# Designing a minibinder against GlpE

The target is the bacterial thiosulfate sulfurtransferase GlpE.

Target sequence: MDNFQLLTVEQAYKLWQTDNSIVVDIRDRQSFHSAHITGAYHLTNETLNNFITQTDLDTAVMVICYHGHSSQGAAQYLVNTGFETVYSINGGFEVWSREYPHTINSLS

Starting binder sequence: SRRVREIVEKADSMTPFEIILFMDLIINGEYPFEGEEAPPLSAFSREELRELAAYLRRRGEEDGAPEAFRPFFELIEELRA

Modelled complex:
């Protein structure tokens, strides 16, 4: 069956710049509020259904967590839900925030 | 083990997506187990890791979502090596 694909943070950054994708962040609320990729959707158990119903299944989705492990589980979950193109970002927010700090926003 | 028993007791009431989010906390050492600081998954013993993998495998099969937990199995195997 269909599987998600892995991206390096560099590959994900290039895709993020095109505005043809959405970054989905599965980290806990406090971590997300403190620092997240600009424009990222905070995917939680509470927002999951809205995300699935509001997002076209042909939209490219990039899933990020802290280190790149849990995002793979979430990426596969979204593939099974029907999303056509789902990526997991290797290295997670740890690597992304180190390499591209200018992309990081916060909620106060 | 006590860590794994606590995980199972909490996860038994969770959906597969909730378990994915829960495991992220455990992997990163952000879940405070009863009576100890929040140990990361890398601090689990080989026996604890085996028990956890067995639970997740069984849970994935019961919920019809066995592939969602595959990345956790891979991480656990790396930690056991």
């Amino acid at each position: 069956m269909d599987n998600f694909q892995l991206l390096t943070v560099e590959q994900a950054y290039k895709l993020w710049q095109t505005d043809n994708s959405i970054v989905v962040d599965i980290r806990d609320r406090q971590s997300f509020h403190s620092a997240h990729i600009t424009g990222a959707y905070h995917l939680t158990n509470e927002t999951l259904n809205n995300f699935i119903t509001q997002t076209d299944l042909d939209t490219a989705v990039m899933v990020i967590c802290y280190h790149g492990h849990s995002s793979q589980g979430a990426a596969q979950y979204l593939v099974n839900t029907g999303f056509e193109t789902v990526y997991s970002i290797n290295g997670g927010f740890e690597v992304w925030s180190r390499e591209y700090p200018h992309t990081i926003n916060s909620l106060s | 083990s006590r860590r794994v028993r606590e995980i199972v007791e909490k996860a038994d009431s969770m959906t597969p997506f909730e378990i994915i989010l829960f495991m992220d906390l455990i992997i990163n050492g952000e879940y405070p187990f009863e009576g100890e600081e929040a140990p990361p998954l890398s601090a689990f013993s080989r026996e604890e890791l085996r028990e956890l993998a067995a639970y997740l495998r069984r849970r994935g099969e019961e919920d019809g979502a066995p592939e969602a937990f595959r990345p956790f199995f891979e991480l656990i195997e790396e930690l056991r090596a």

All structures here are computed, and every outcome is judged from the modelled interface rather than measured.

Round 1. How does the I20Q variant bind the target compared with the starting design? Prediction: It binds more weakly. The mutation puts a polar amide in place of a hydrophobic side chain in the binder's second helix. Neither version settles into a reliable position on GlpE, so contacts cannot explain the difference. The starting sequence remains the working design.

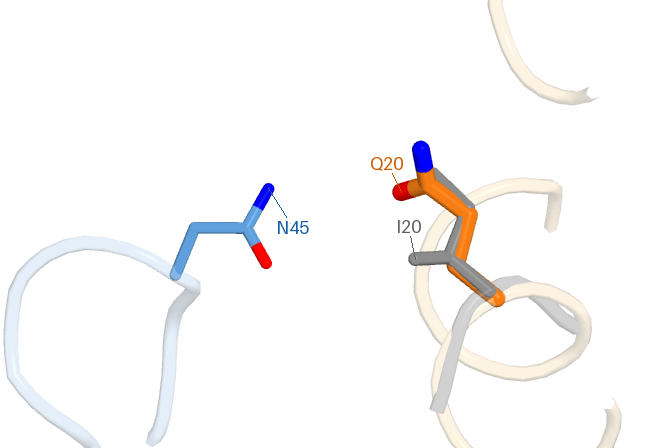
I20Q near target Asn45, with the old binder laid onto the new pose, the old side chain gray, the new one orange and the target's residues blue. Here and below, any dashes link polar atoms that lie close in one sampled model; only those that persist from model to model count as bonds in the text.

Round 2. Would the E18L variant outcompete the working design for the target? Prediction: No, plausibly it would lose. Leucine removes a negative charge and a potential hydrogen-bonding group from the second helix. The docking remains uncertain, leaving the cause open, and the mutation is dropped.

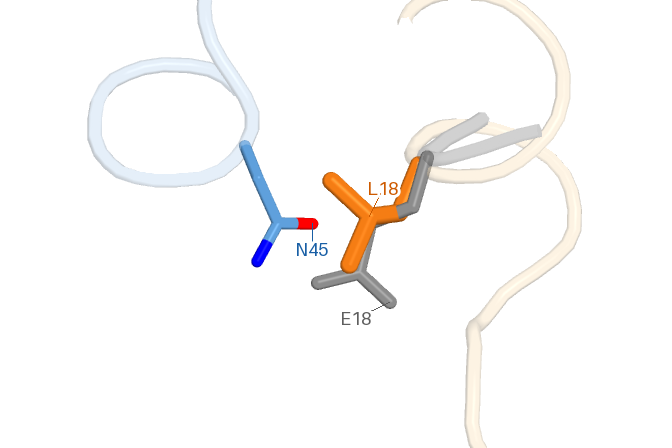
E18L beside target Asn45.

Round 3. What does S13G do to affinity for the target? Prediction: It leaves affinity about the same. Glycine removes a small polar side chain from the first helix and allows more backbone freedom. No dependable binding arrangement emerges, and Ser13 stays.

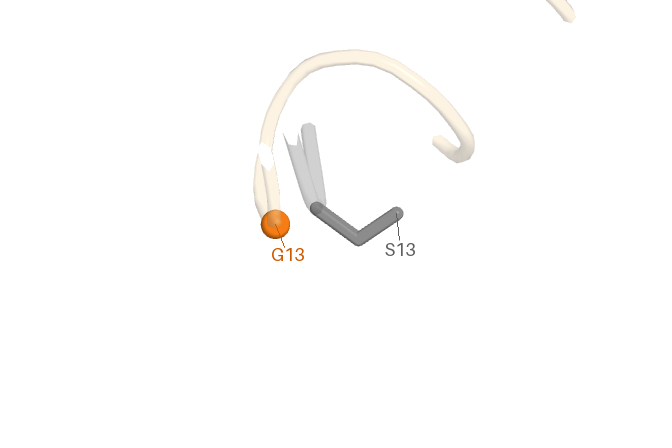
S13G, with no target residue close enough to draw.

Round 4. Should we expect F17M, L25F and N28M together to leave binding intact, or change it? Prediction: They change it for the worse. The second helix loses one aromatic ring, gains another and trades an amide for methionine. Without a trustworthy model of the complex, no single mutation can be blamed, and none is kept.

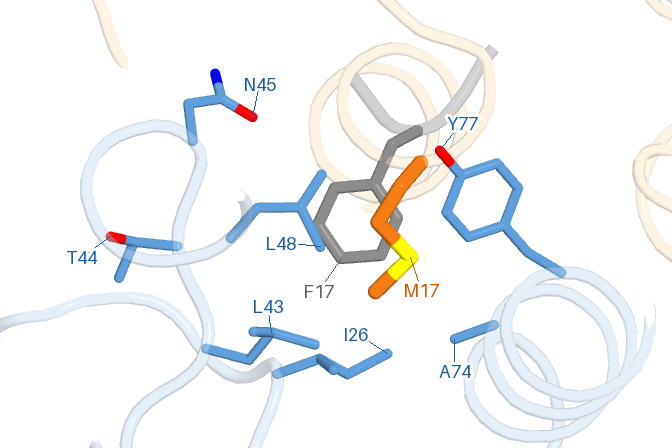
F17M among target residues including Leu43, Asn45, Leu48 and Tyr77.

Round 5. Does combining F17I, E18L and E74D sacrifice binding strength? Prediction: Yes, strength is lost. Two aliphatic side chains enter the second helix, and an acidic one in the fourth is shortened. E18L is already unfavorable alone and may contribute, but the binder's placement is still unresolved. The set is discarded.

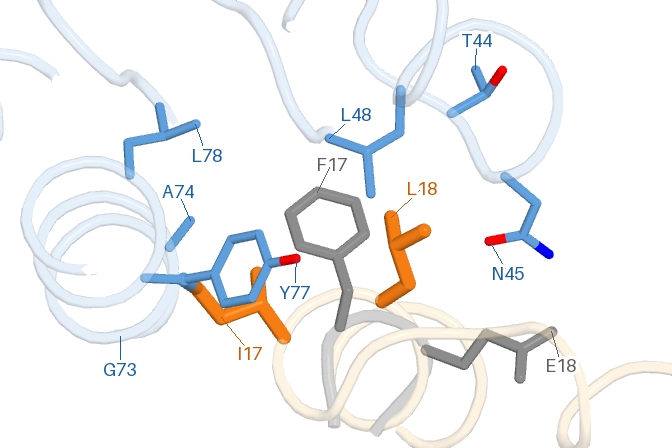
F17I and E18L, with target residues including Asn45, Leu48 and Tyr77.

Round 6. How does the variant with E18G, L21Y and I27Y bind compared with the working design? Prediction: It binds more weakly. The second helix gains two bulky tyrosines and a glycine, which tends to destabilize helices. Either kind of change could matter, but there are no reliable contacts to consult. The working design stands.

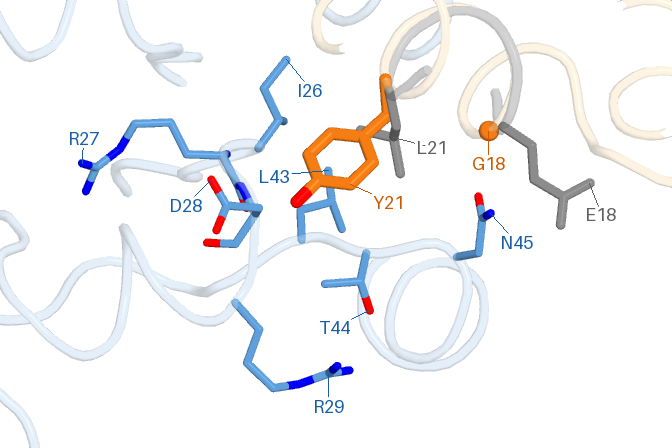
L21Y and E18G, with target residues including Ile26, Thr44 and Asn45.

Round 7. Would a variant carrying T15L, L21D and D24A outcompete the working design? Prediction: No, it would probably lose. A loop threonine becomes hydrophobic, while an acidic group effectively moves along the second helix from position 24 to 21. The docking is again too uncertain to supply a reason, and all three are dropped.

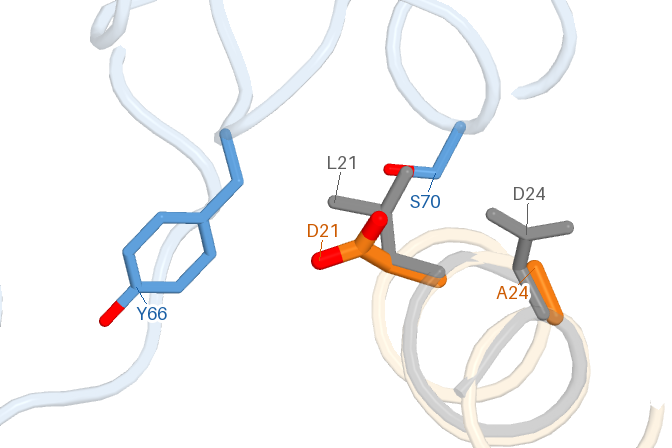
L21D and D24A with target Tyr66 and Ser70, the old binder laid onto the new pose.

Round 8. What does A68I do to affinity for the target? Prediction: It raises affinity greatly. The binder now takes up a well-defined position, with Ile68 in its fourth helix resting against target Gln76. In this arrangement, binder Asp24 hydrogen-bonds to target Ser70, and binder Pro71 lies against target Gln72. Isoleucine's larger hydrophobic side chain plausibly reaches a surface that alanine cannot cover, helping to seat the whole binder. This variant becomes the working design.

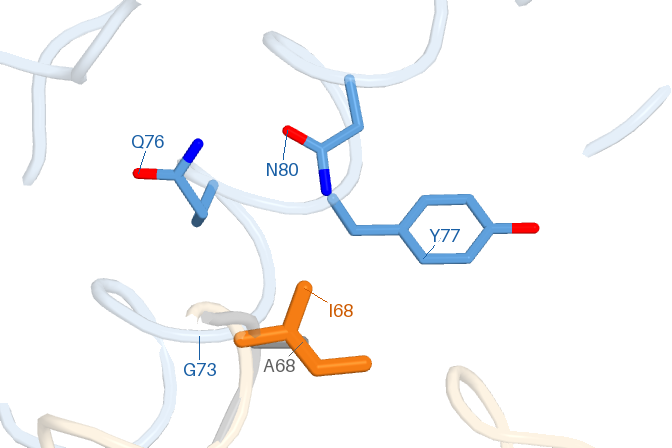
A68I with target Gly73, Gln76, Tyr77 and Asn80.

Round 9. Should we expect D24H, I68T and P71F to leave binding intact, or change it? Prediction: They change it greatly for the worse. All three positions touch the target in the working design, at Ser70, Gln76 and Gln72 respectively. Histidine replaces a compact hydrogen-bond acceptor, threonine offers less hydrophobic surface, and phenylalanine needs much more room than proline. The defined docking disappears, and any of them could be responsible. None is kept.

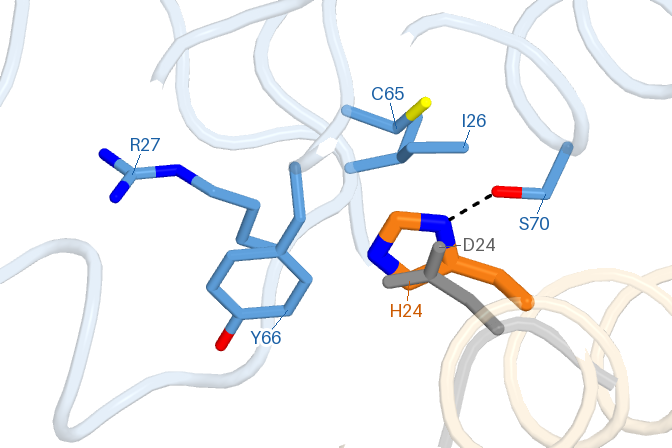
D24H with target residues including Cys65, Tyr66 and Ser70.

Round 10. Does R57E sacrifice binding strength? Prediction: Yes, it does. Position 57, in the binder's third helix, makes no lasting contact with the target as either arginine or glutamate. However, the backbone hydrogen bond between binder Asp24 and target Ser70 is lost. The charge reversal may act indirectly, through the binder's fold or overall electrostatics. Arg57 stays.

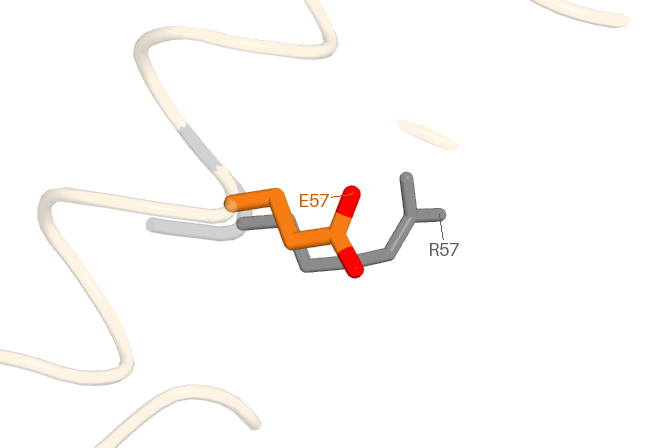
R57E, with no target residue near enough to be shown.

Round 11. How does the variant with L25F, I27V and E30L bind compared with the working design? Prediction: It binds far more weakly. In the second helix, Phe25 presses against target Asp28, which leucine only grazes, while Val27 gives up isoleucine's faint contact with target His69 and Ser70. In the following loop, Leu30 removes a negative charge near target Asp28 and meets target Tyr66, as binder Asp24 now also does. These changes look mostly helpful, so the contacts do not explain the loss. The set is dropped.

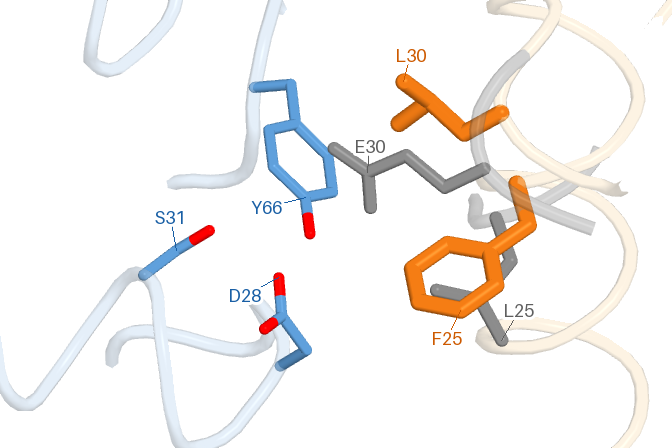
E30L and L25F with target Asp28, Ser31 and Tyr66.

Round 12. Would a variant carrying E18Q, A54E and F73L outcompete the working design? Prediction: Yes, plausibly it would. Binder Gln18 stays against target Asn45, though without the hydrogen bond that glutamate makes. Positions 54 and 73, in the third and fourth helices, have no persistent target contact before or after. A neutral amide may be easier to bury than a charge, or the other mutations may improve the fold, but their effects cannot be separated. All three enter the working design.

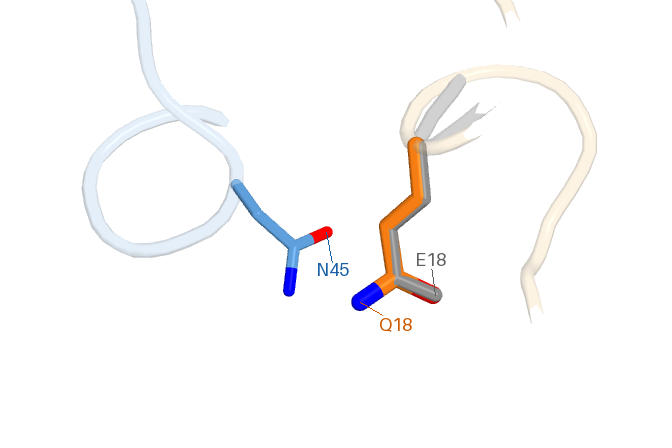
E18Q next to target Asn45.

Round 13. What do L25F, I27Y and E30D do to affinity? Prediction: They reduce it. Binder Phe25 lies against target Asp28, as Leu25 does in the current working design, and the shorter Asp30 still holds a negative charge near that aspartate. Binder Tyr27 meets target His67 and His69, going beyond isoleucine's glancing contact. Elsewhere, binder Pro71 gains target Phe4, but binder Phe72 loses target Ser70. The added bulk may shift the binder unfavorably, and the mutations are not kept.

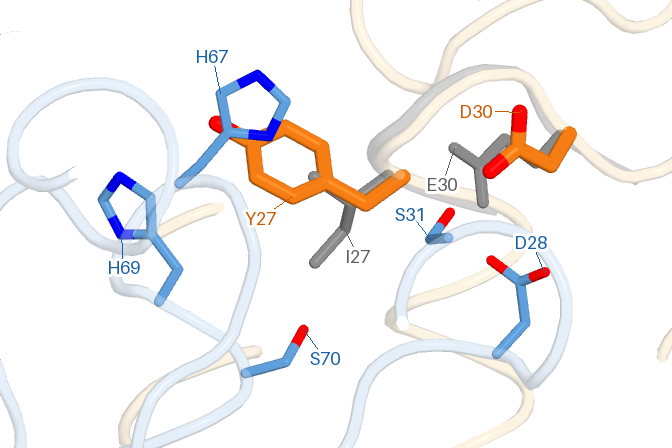
I27Y and E30D with target residues including Asp28, His67 and His69.

Round 14. Should we expect F17L, D24T and I68S to leave binding intact, or change it? Prediction: They make it much weaker. In the working design, binder Phe17 nestles among target Leu43, Asn45, Leu48 and Tyr77, a largely hydrophobic patch well suited to a ring. The variant removes that ring, the carboxylate facing target Ser70 and the isoleucine against target Gln76. It no longer docks reliably, with no way to apportion the blame, and is discarded.

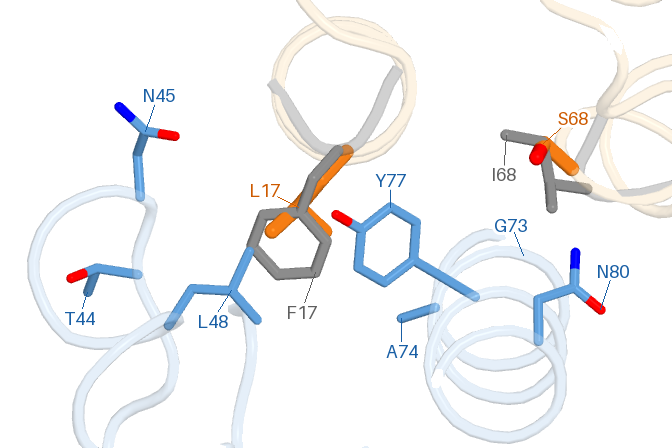
F17L and I68S laid onto the earlier design's pose, with target residues including Leu48, Tyr77 and Asn80.

Round 15. Does combining F17N, I68F and F72D sacrifice binding strength? Prediction: Yes, a great deal of it. Asparagine is small and polar for the patch that binder Phe17 occupies. In the fourth helix, a rigid ring replaces the isoleucine against target Gln76, and a charge replaces the ring against target Ser70. Each is a plausible mismatch, and together they leave no dependable docking. The working design is unchanged.

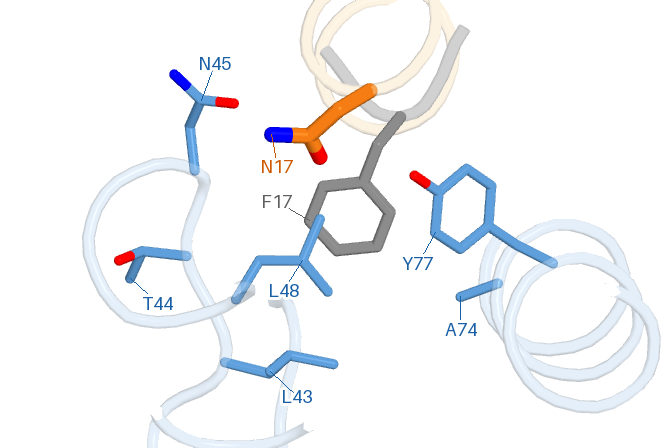
F17N laid onto the earlier design's pose, with target residues including Leu43, Leu48 and Tyr77.

Round 16. How does the I68A variant bind compared with the working design? Prediction: It binds far more weakly. Alanine only brushes target Gly73 and Gln76, whereas isoleucine sits firmly against Gln76. Binder Leu21 also loses its contact with target Asn45, and binder Glu67 its hydrogen bond to target Asn80. This isolated reversal suggests that Ile68 steadies the interface well beyond its own neighborhood, and it is retained.

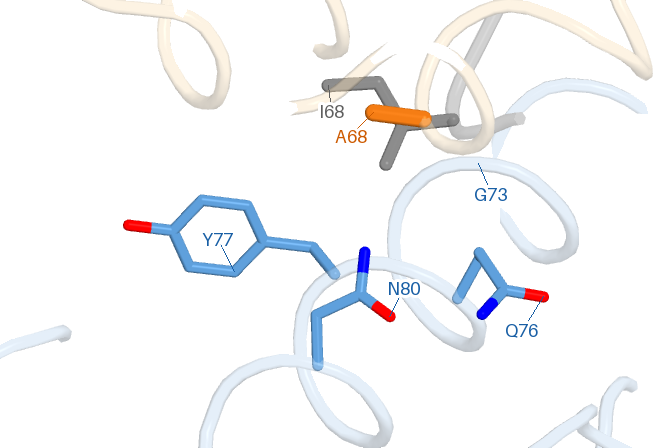
I68A with target Gly73, Gln76, Tyr77 and Asn80.

Round 17. Would the F72W variant outcompete the working design? Prediction: No, it would probably lose by a wide margin. Tryptophan keeps phenylalanine's contact with target Ser70 and also reaches target Gly73. The contacts alone do not account for the decline, though the larger ring may fit poorly between the fourth helix and the target. Phe72 stays.

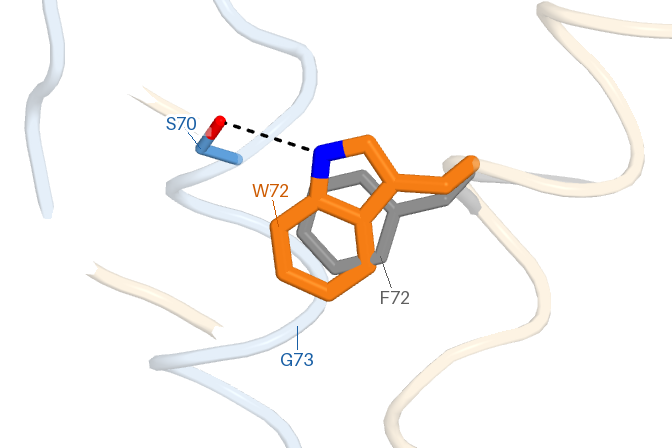
F72W with target Ser70 and Gly73.

The best design overall comes from round 12. It carries E18Q, A54E, A68I and F73L, and is predicted to bind far better than the starting design.

Final binder sequence: SRRVREIVEKADSMTPFQIILFMDLIINGEYPFEGEEAPPLSAFSREELRELAEYLRRRGEEDGAPEIFRPFLELIEELRA

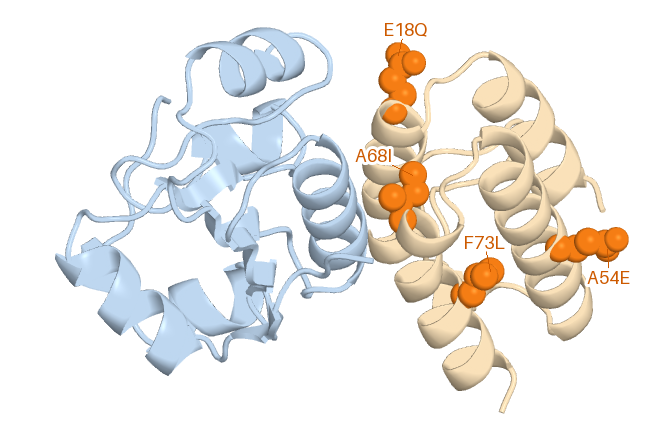
The final complex, with the target pale blue, the binder pale orange and the side chains that differ from the start as orange spheres.

The predictions favor a binder that meets GlpE with its second and fourth helices. The clearest preference is for isoleucine at binder position 68, against target Gln76. Alanine there is much worse, and threonine, serine and phenylalanine appear only in combinations that fare badly. Nearby, the favored design uses Glu67 to hydrogen-bond with target Asn80, compact Pro71 against target Gln72, Phe72 against target Ser70, and Leu75 against target His69.

Along the second helix, the model places an aromatic Phe17 in the patch around target Leu48 and Tyr77. Aliphatic Ile20 covers target Gly73, Ala74 and Tyr77, while Leu21 covers target Ile26, Thr44 and Asn45. The binder's polar groups pair with polar partners: Gln18 rests on target Asn45, Asp24 hydrogen-bonds to target Ser70, and Asn28 to target His67. Most of these choices are supported by the modelled contacts or by grouped mutations, so they are less certain than Ile68.

The predictions argue against shrinking binder position 68, enlarging Phe72 to tryptophan, reversing the charge of Arg57, or replacing several interface residues at once. Both combinations that alter positions 25, 27 and 30 also lose ground, even the one that removes the like-charge pairing of binder Glu30 with target Asp28. On this surface, preserving the fit of the two helices appears to matter more than adding contacts.